Q: The site on this target, an (S)-ureidoglycine aminohydrolase cupin domain-containing protein from Pseudomonadota, features a tryptophan on a strand. How does the starting nanobody meet it?

Target: MSLTPIPKGITLDQLDPWGTVADLGSEILEGDPRAFGRMTDGAPDSPVSAAFFGTTRSRFRMVYPFNEQATVVTGAVRLTDESTGQSTHFGVGDSWFVTKGTPVLWEILSDSFVKHYHAVA

Starting nanobody: EVQLVESGGGVVQPGGSLRLSCAASGFTLSRYMMYWYRQAAGIERELIAAIFPTGGKYYVDSVKGRFTISRDNSENTMYLQMNSLRAEDTGLYYCARNKSRNIFDTDLSRRIWGQGTLVTVSS

Folding the sequences together gives this model.
Amino acid sequence: MSLTPIPKGITLDQLDPWGTVADLGSEILEGDPRAFGRMTDGAPDSPVSAAFFGTTRSRFRMVYPFNEQATVVTGAVRLTDESTGQSTHFGVGDSWFVTKGTPVLWEILSDSFVKHYHAVA
Amino acid sequence: EVQLVESGGGVVQPGGSLRLSCAASGFTLSRYMMYWYRQAAGIERELIAAIFPTGGKYYVDSVKGRFTISRDNSENTMYLQMNSLRAEDTGLYYCARNKSRNIFDTDLSRRIWGQGTLVTVSS
Repeated sequence: MSLTPIPKGITLDQLDPWGTVADLGSEILEGDPRAFGRMTDGAPDSPVSAAFFGTTRSRFRMVYPFNEQATVVTGAVRLTDESTGQSTHFGVGDSWFVTKGTPVLWEILSDSFVKHYHAVA
Repeated sequence: EVQLVESGGGVVQPGGSLRLSCAASGFTLSRYMMYWYRQAAGIERELIAAIFPTGGKYYVDSVKGRFTISRDNSENTMYLQMNSLRAEDTGLYYCARNKSRNIFDTDLSRRIWGQGTLVTVSS
């Protein structure tokens, strides 16, 4: 499929269970964040892919395994670039770009959270 | 030693069904992203289905609605139920595991592979 709509307003119950954020390589600091997702382009083994990812109120730490552009679909998150100490709040419609190798602290500020992302390994 | 052993392949007519099995040893299957790949003659292996650690599933478009991936944790075995088989489903079917816990590792050289089981769909 060469053009795929990315609908707004997607919620966690519309996504598939992927595990916990720890199963995805994150270190959980607070909460019990289950990971949910659905591919919108590419397969799980594709070096270039796009997907929804969602989780719940929590704090966790990760080192990015790919370059990522992402947009918040539901909820809010605070991301801290731990290489610089810079912290930024992202709500619905806000976007970020993050480079592979960046250590990021995630703080989910809402009961549920969903982003759409495009990743390049 | 980590090992994956596929079984259940065979010859079947179009419209028929087969159930493939992937018996895992040396690790707990439900802790890893698990995959089914297919290889037709002269073509690179292609991902056809995957199951995430907590049970989410992925299917390539050509098999959606016809194939079902599943697992039995008590038997440490993954399955592929293949229904409504077509001639283009003919090929060697492999199960695979990521080498690491990172489910988005895209480098196929980092997979642990079984030996494959042959599926032939012919009239």

A: Every structure and outcome here is a computed prediction, and none comes from an assay. Numbering runs sequentially along each chain, with no antibody scheme. The tryptophan, target W18, lies against binder F52 in CDR2 and F104 in CDR3. CDR3 also reaches the target's helical L24, while all three CDRs and the framework meet a target loop around P44 and D45. Each step modifies the reference, meaning the best design so far.

Q: What does F52R, in CDR2, do?

A: It is predicted to destabilize the complex greatly. F52 rests its ring on target W18, and the arginine variant has no reliable pose. A flexible, charged chain is probably a poor substitute for that ring.

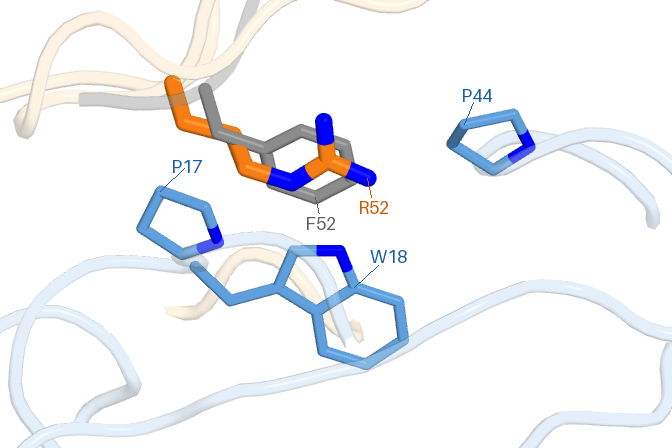
F52R is shown near target P17, W18 and P44, with the old side chain gray, the new one orange and target residues blue. Here and below, any dashes link polar atoms that lie close in one sampled model; some don't hold up in repeat predictions, and the text doesn't count them.

Q: And M33I, in CDR1?

A: Predicted affinity is much lower. M33 lies against target P44, whereas the isoleucine variant cannot be placed with confidence. The shorter, branched side chain may lack the reach of methionine.

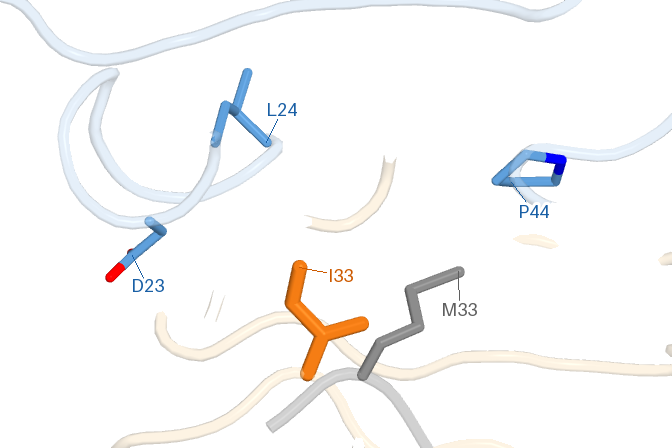
M33I is shown with target D23, L24 and P44.

Q: What about P53I, in CDR2?

A: This is predicted to diminish binding. P53 only grazes target W18 and D23, and the variant's pose is uncertain, so contacts explain little. Proline's constrained backbone may help shape the loop.

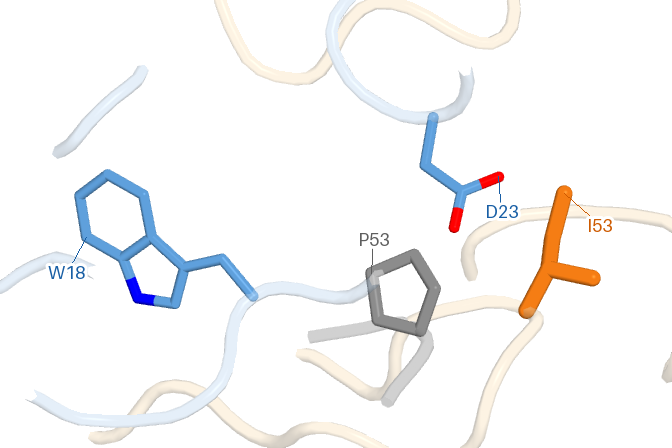
P53I appears beside target W18 and D23.

Q: How does F52I fare?

A: Predicted affinity falls sharply. The phenyl ring against target W18 is gone, and no dependable pose emerges. Since isoleucine is also nonpolar, hydrophobicity alone seems insufficient here.

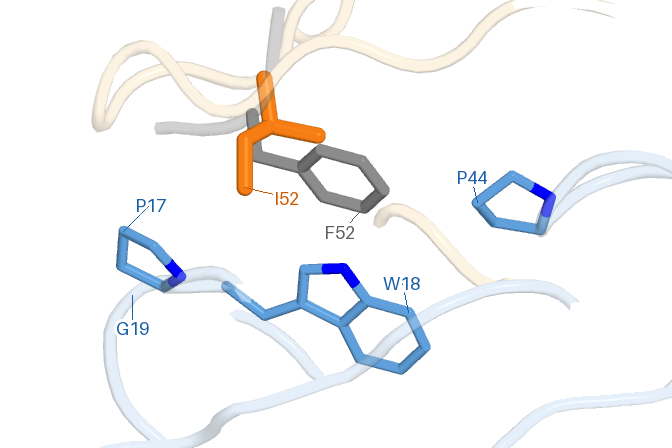
Target P17, W18, G19 and P44 are drawn around F52I.

Q: What happens with R101F, in CDR3?

A: The replacement is predicted to destabilize the complex severely. R101 only brushes target D23, and the variant's placement is unresolved. Losing a positive charge near that aspartate could matter, but so faint a contact leaves the size of the effect unexplained.

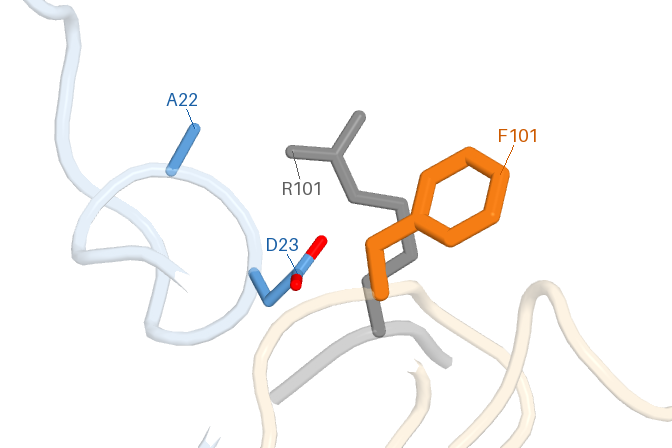
R101F is shown with target A22 and D23.

Q: And I103L, in the same loop?

A: Predicted affinity is lower. I103 sits against target L24, while the leucine variant yields no trustworthy pose. The two side chains are isomers, so the difference may lie in where they branch.

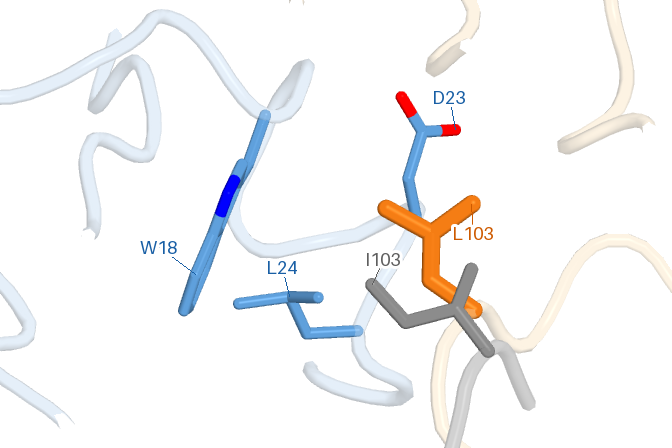
I103L appears with target W18, D23 and L24.

Q: What does F52Y do?

A: It is predicted to boost binding greatly, and this design becomes the reference. Y52 keeps the ring contact with target W18, and binder I103 now meets W18 too. Tyrosine preserves the flat aromatic shape and may let the two loops enclose the tryptophan more snugly. No hydrogen bond to the target is evident for the added hydroxyl.

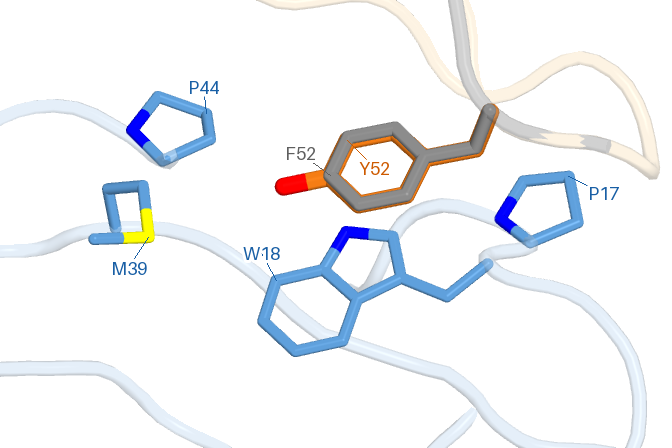
F52Y is shown among target P17, W18, M39 and P44.

Q: With Y52 in place, what about G56R in CDR2?

A: Predicted affinity is far lower. G56 makes a backbone-to-backbone hydrogen bond with target P17, and the arginine variant has no settled pose. Such a close approach plausibly leaves little room for a long side chain.

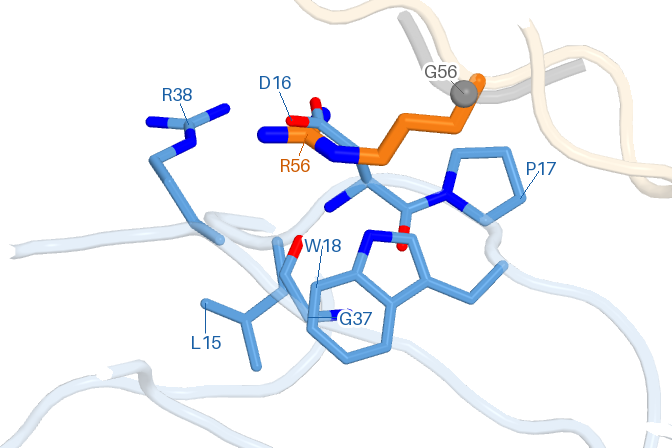
G56R is laid onto the earlier design's pose, near target D16, P17, W18 and R38.

Q: How does P53Y turn out?

A: It is predicted to destabilize the complex substantially. Where proline hardly reaches the target, tyrosine leans on W18 and hydrogen-bonds to its backbone. Binder R101 and N102 also gain contacts with target D23, and I103 with target P44. However, binder M33, L47 and Y52 lose their packing against target P44, D45 and W18, respectively. The new contacts apparently cannot repay those losses.

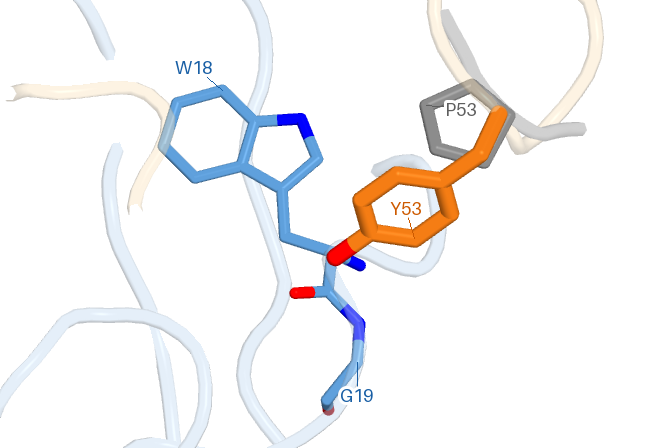
P53Y is shown by target W18 and G19, with the old binder laid onto the new pose.

Q: And R111H, in CDR3?

A: This step is predicted to diminish binding greatly. R111 has only marginal contact with target D45, and the histidine variant cannot be positioned reliably. Histidine is shorter and mostly neutral, so weaker electrostatic attraction is possible, though the contacts do not establish it.

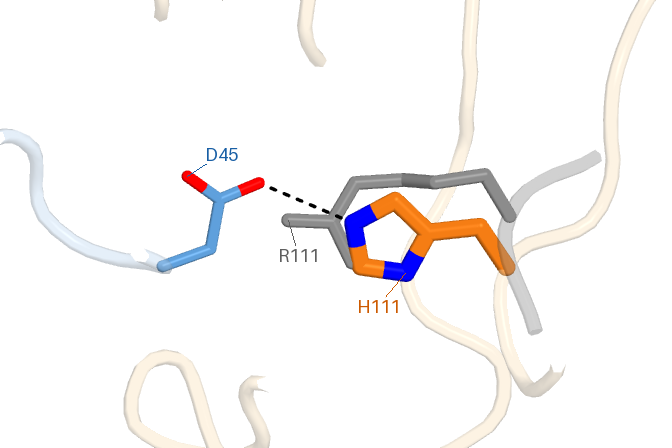
R111H is drawn beside target D45.

Q: What comes of P53K?

A: Predicted affinity is lower than the reference's. Lysine turns proline's glancing contact with target D23 into packing and a salt bridge. Binder L47 gains contact with target P44, while binder T54 loses its packing against target P17. The salt bridge may not offset the cost of desolvating the charges and loosening the loop.

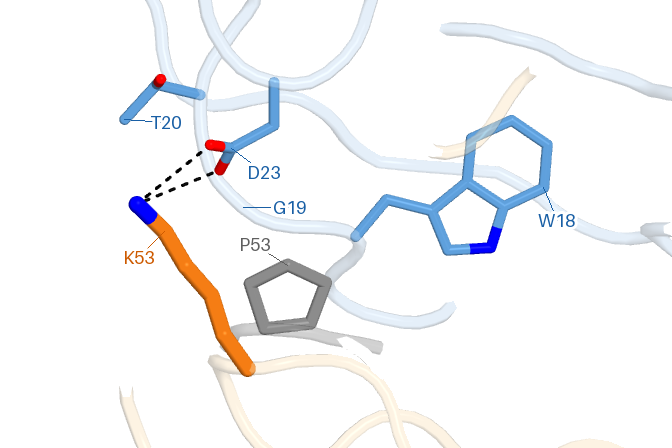
P53K appears with target W18, G19, T20 and D23.

Q: What about Y58R, in CDR2?

A: A large drop in affinity is predicted. In the reference, Y58 covers target A43 and P44, but with arginine the binding arrangement is uncertain. That nonpolar patch probably suits a ring better than a charged group.

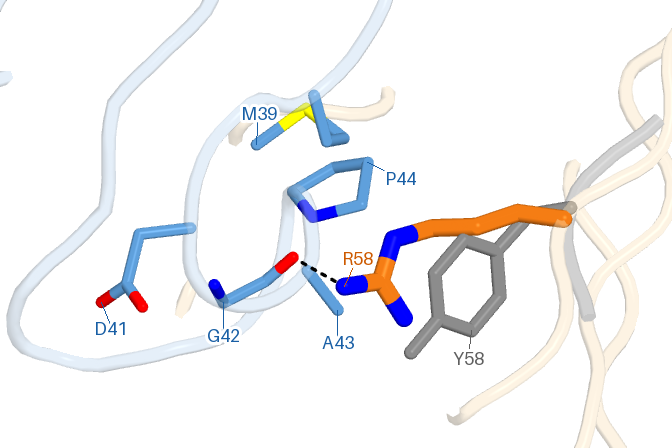
Y58R is shown near target M39, G42, A43 and P44.

Q: And T54A, also in CDR2?

A: It is predicted to stabilize the complex greatly, and it joins Y52 in the reference. T54 hydrogen-bonds to the backbone of target P17, W18 and G19, and touches P17 and G19. A54 instead nestles against P17 and W18, with a backbone-to-backbone hydrogen bond to W18. Binder Y58 also regains the contact with target M39 that it has in the starting design. The smaller side chain may let the backbones fit together better, outweighing the bonds given up.

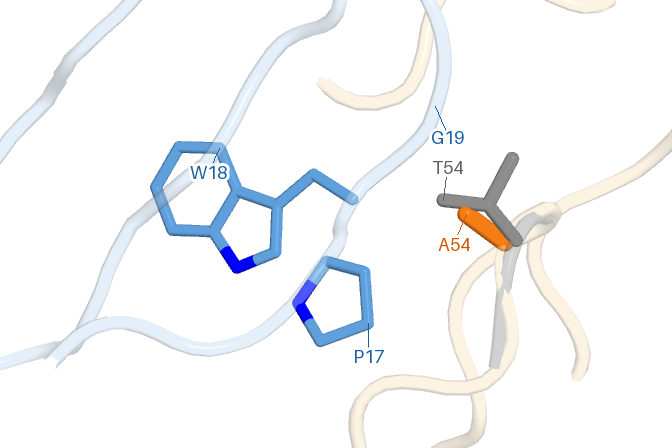
T54A is drawn alongside target P17, W18 and G19.

Q: What does Y52R do in that design?

A: Predicted affinity is much lower. Arginine still lies against target W18, as tyrosine does, but binder A54 loses its backbone bond to W18 and Y58 loses target M39. Merely touching the tryptophan seems inadequate, and the ring may also hold neighboring CDR2 residues in position.

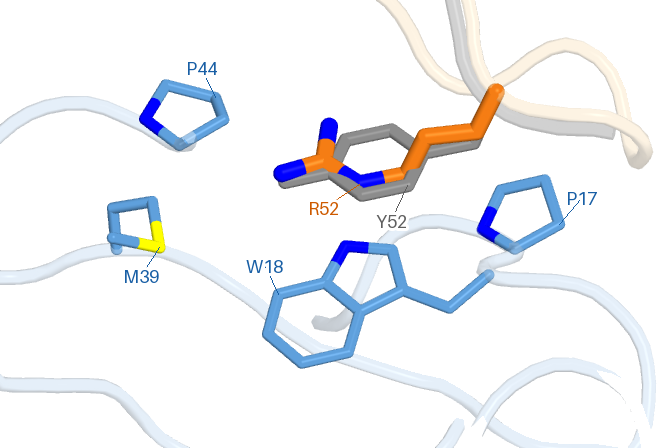
Y52R appears among target P17, W18, M39 and P44.

Q: And Y52S?

A: This is predicted to diminish binding sharply. The ring against target W18 disappears, and the variant has no credible pose. Serine retains a hydroxyl, which suggests that this group cannot do tyrosine's job without the ring.

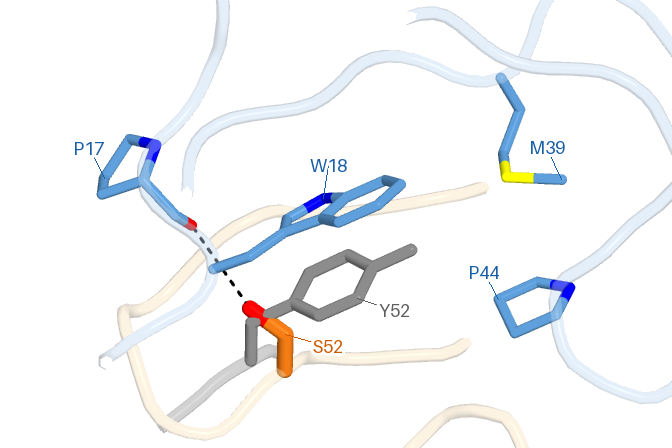
Target P17, W18, M39 and P44 are shown around Y52S.

Q: How does I103Y, in CDR3, fare?

A: Predicted affinity is essentially unchanged, so the reference keeps isoleucine. I103 contacts target W18 and L24 and forms a backbone-to-backbone hydrogen bond with D23. Tyrosine lies against all three but lacks that bond, so added packing may roughly balance the loss.

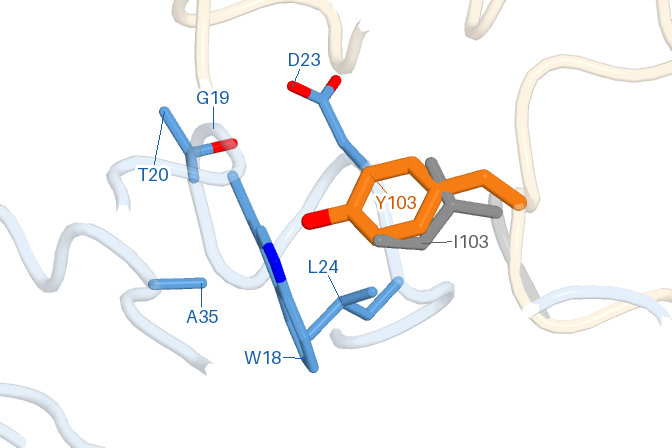
I103Y is shown near target W18, D23 and L24.

Q: What about Y58F?

A: Predicted binding stays about level, and Y58 remains. Either ring covers target M39, A43 and P44, although with phenylalanine the binder's framework Y37 loses its packing against target D45. The hydroxyl at position 58 appears dispensable.

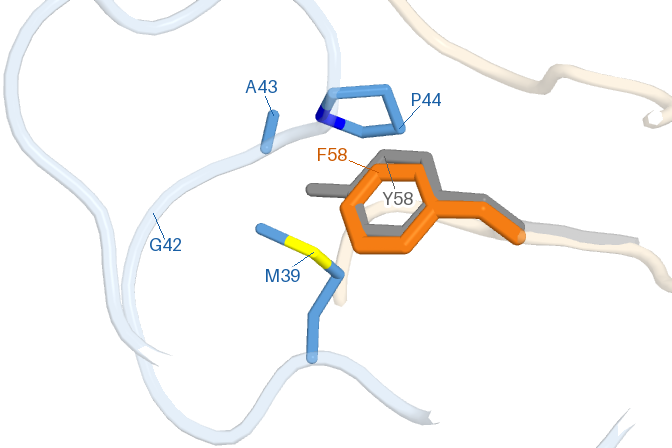
Y58F appears with target M39, G42, A43 and P44.

Q: And F104L, in CDR3?

A: Predicted affinity is higher, and the replacement is carried into the reference. F104 touches target W18, L24, P65 and F66. Leucine keeps only L24 and F66, while binder N102 gains contact with target L24. A smaller nonpolar side chain may let CDR3 settle more comfortably against the helix.

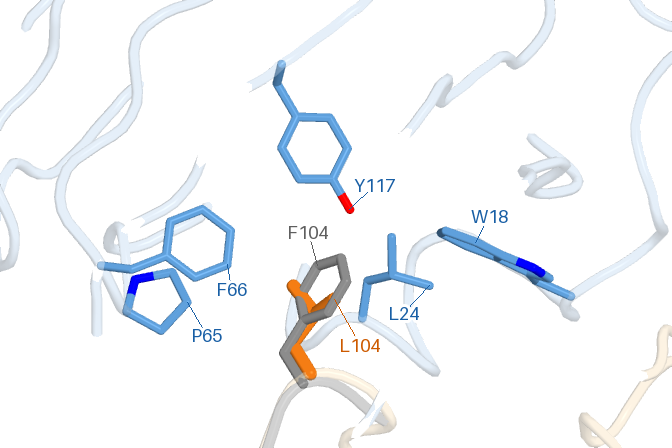
F104L is shown with target W18, L24, P65, F66 and Y117.

Q: Which design comes out best overall?

A: The one combining F52Y, T54A and F104L. Its predicted affinity is far higher than the starting nanobody's, and its interface is modelled with confidence.

Final nanobody: EVQLVESGGGVVQPGGSLRLSCAASGFTLSRYMMYWYRQAAGIERELIAAIYPAGGKYYVDSVKGRFTISRDNSENTMYLQMNSLRAEDTGLYYCARNKSRNILDTDLSRRIWGQGTLVTVSS

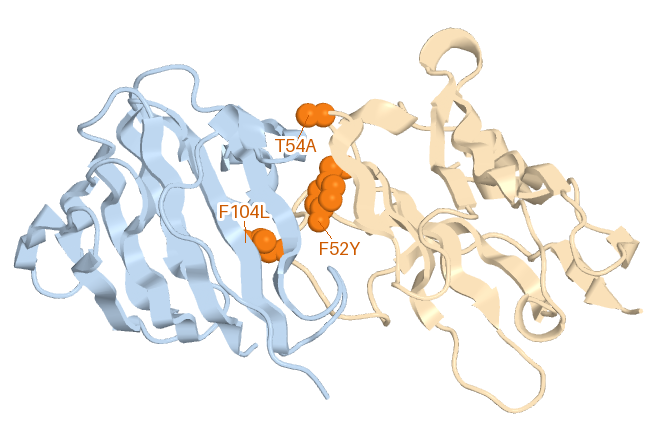
The whole final complex shows the target in pale blue and the binder in pale orange, with the side chains of Y52, A54 and L104 as orange spheres.

Q: What does this target want from a binder?

A: Along the target's P17 and W18, the predictions favor an aromatic ring at binder position 52, preferably tyrosine, followed by proline at 53, alanine at 54 and glycine at 56, the last two bonding backbone to backbone. Around target L24 and F66, they favor isoleucine or tyrosine at binder position 103 and leucine at 104. Target M39, A43 and P44 suit a ring at binder position 58, with or without a hydroxyl. Binder M33, Y37, L47 and T106 complete the contact with the target loop from P44 to S46, though of these only M33 is varied.

The predictions disfavor arginine at binder positions 52, 56 and 58, isoleucine or serine at 52, isoleucine at 33 and leucine at 103. They also favor keeping binder R101 and R111 near the target's aspartates, and keeping P53 even when a larger residue offers new contacts. On this surface, how the loops fit together appears to matter more than how much any one side chain touches.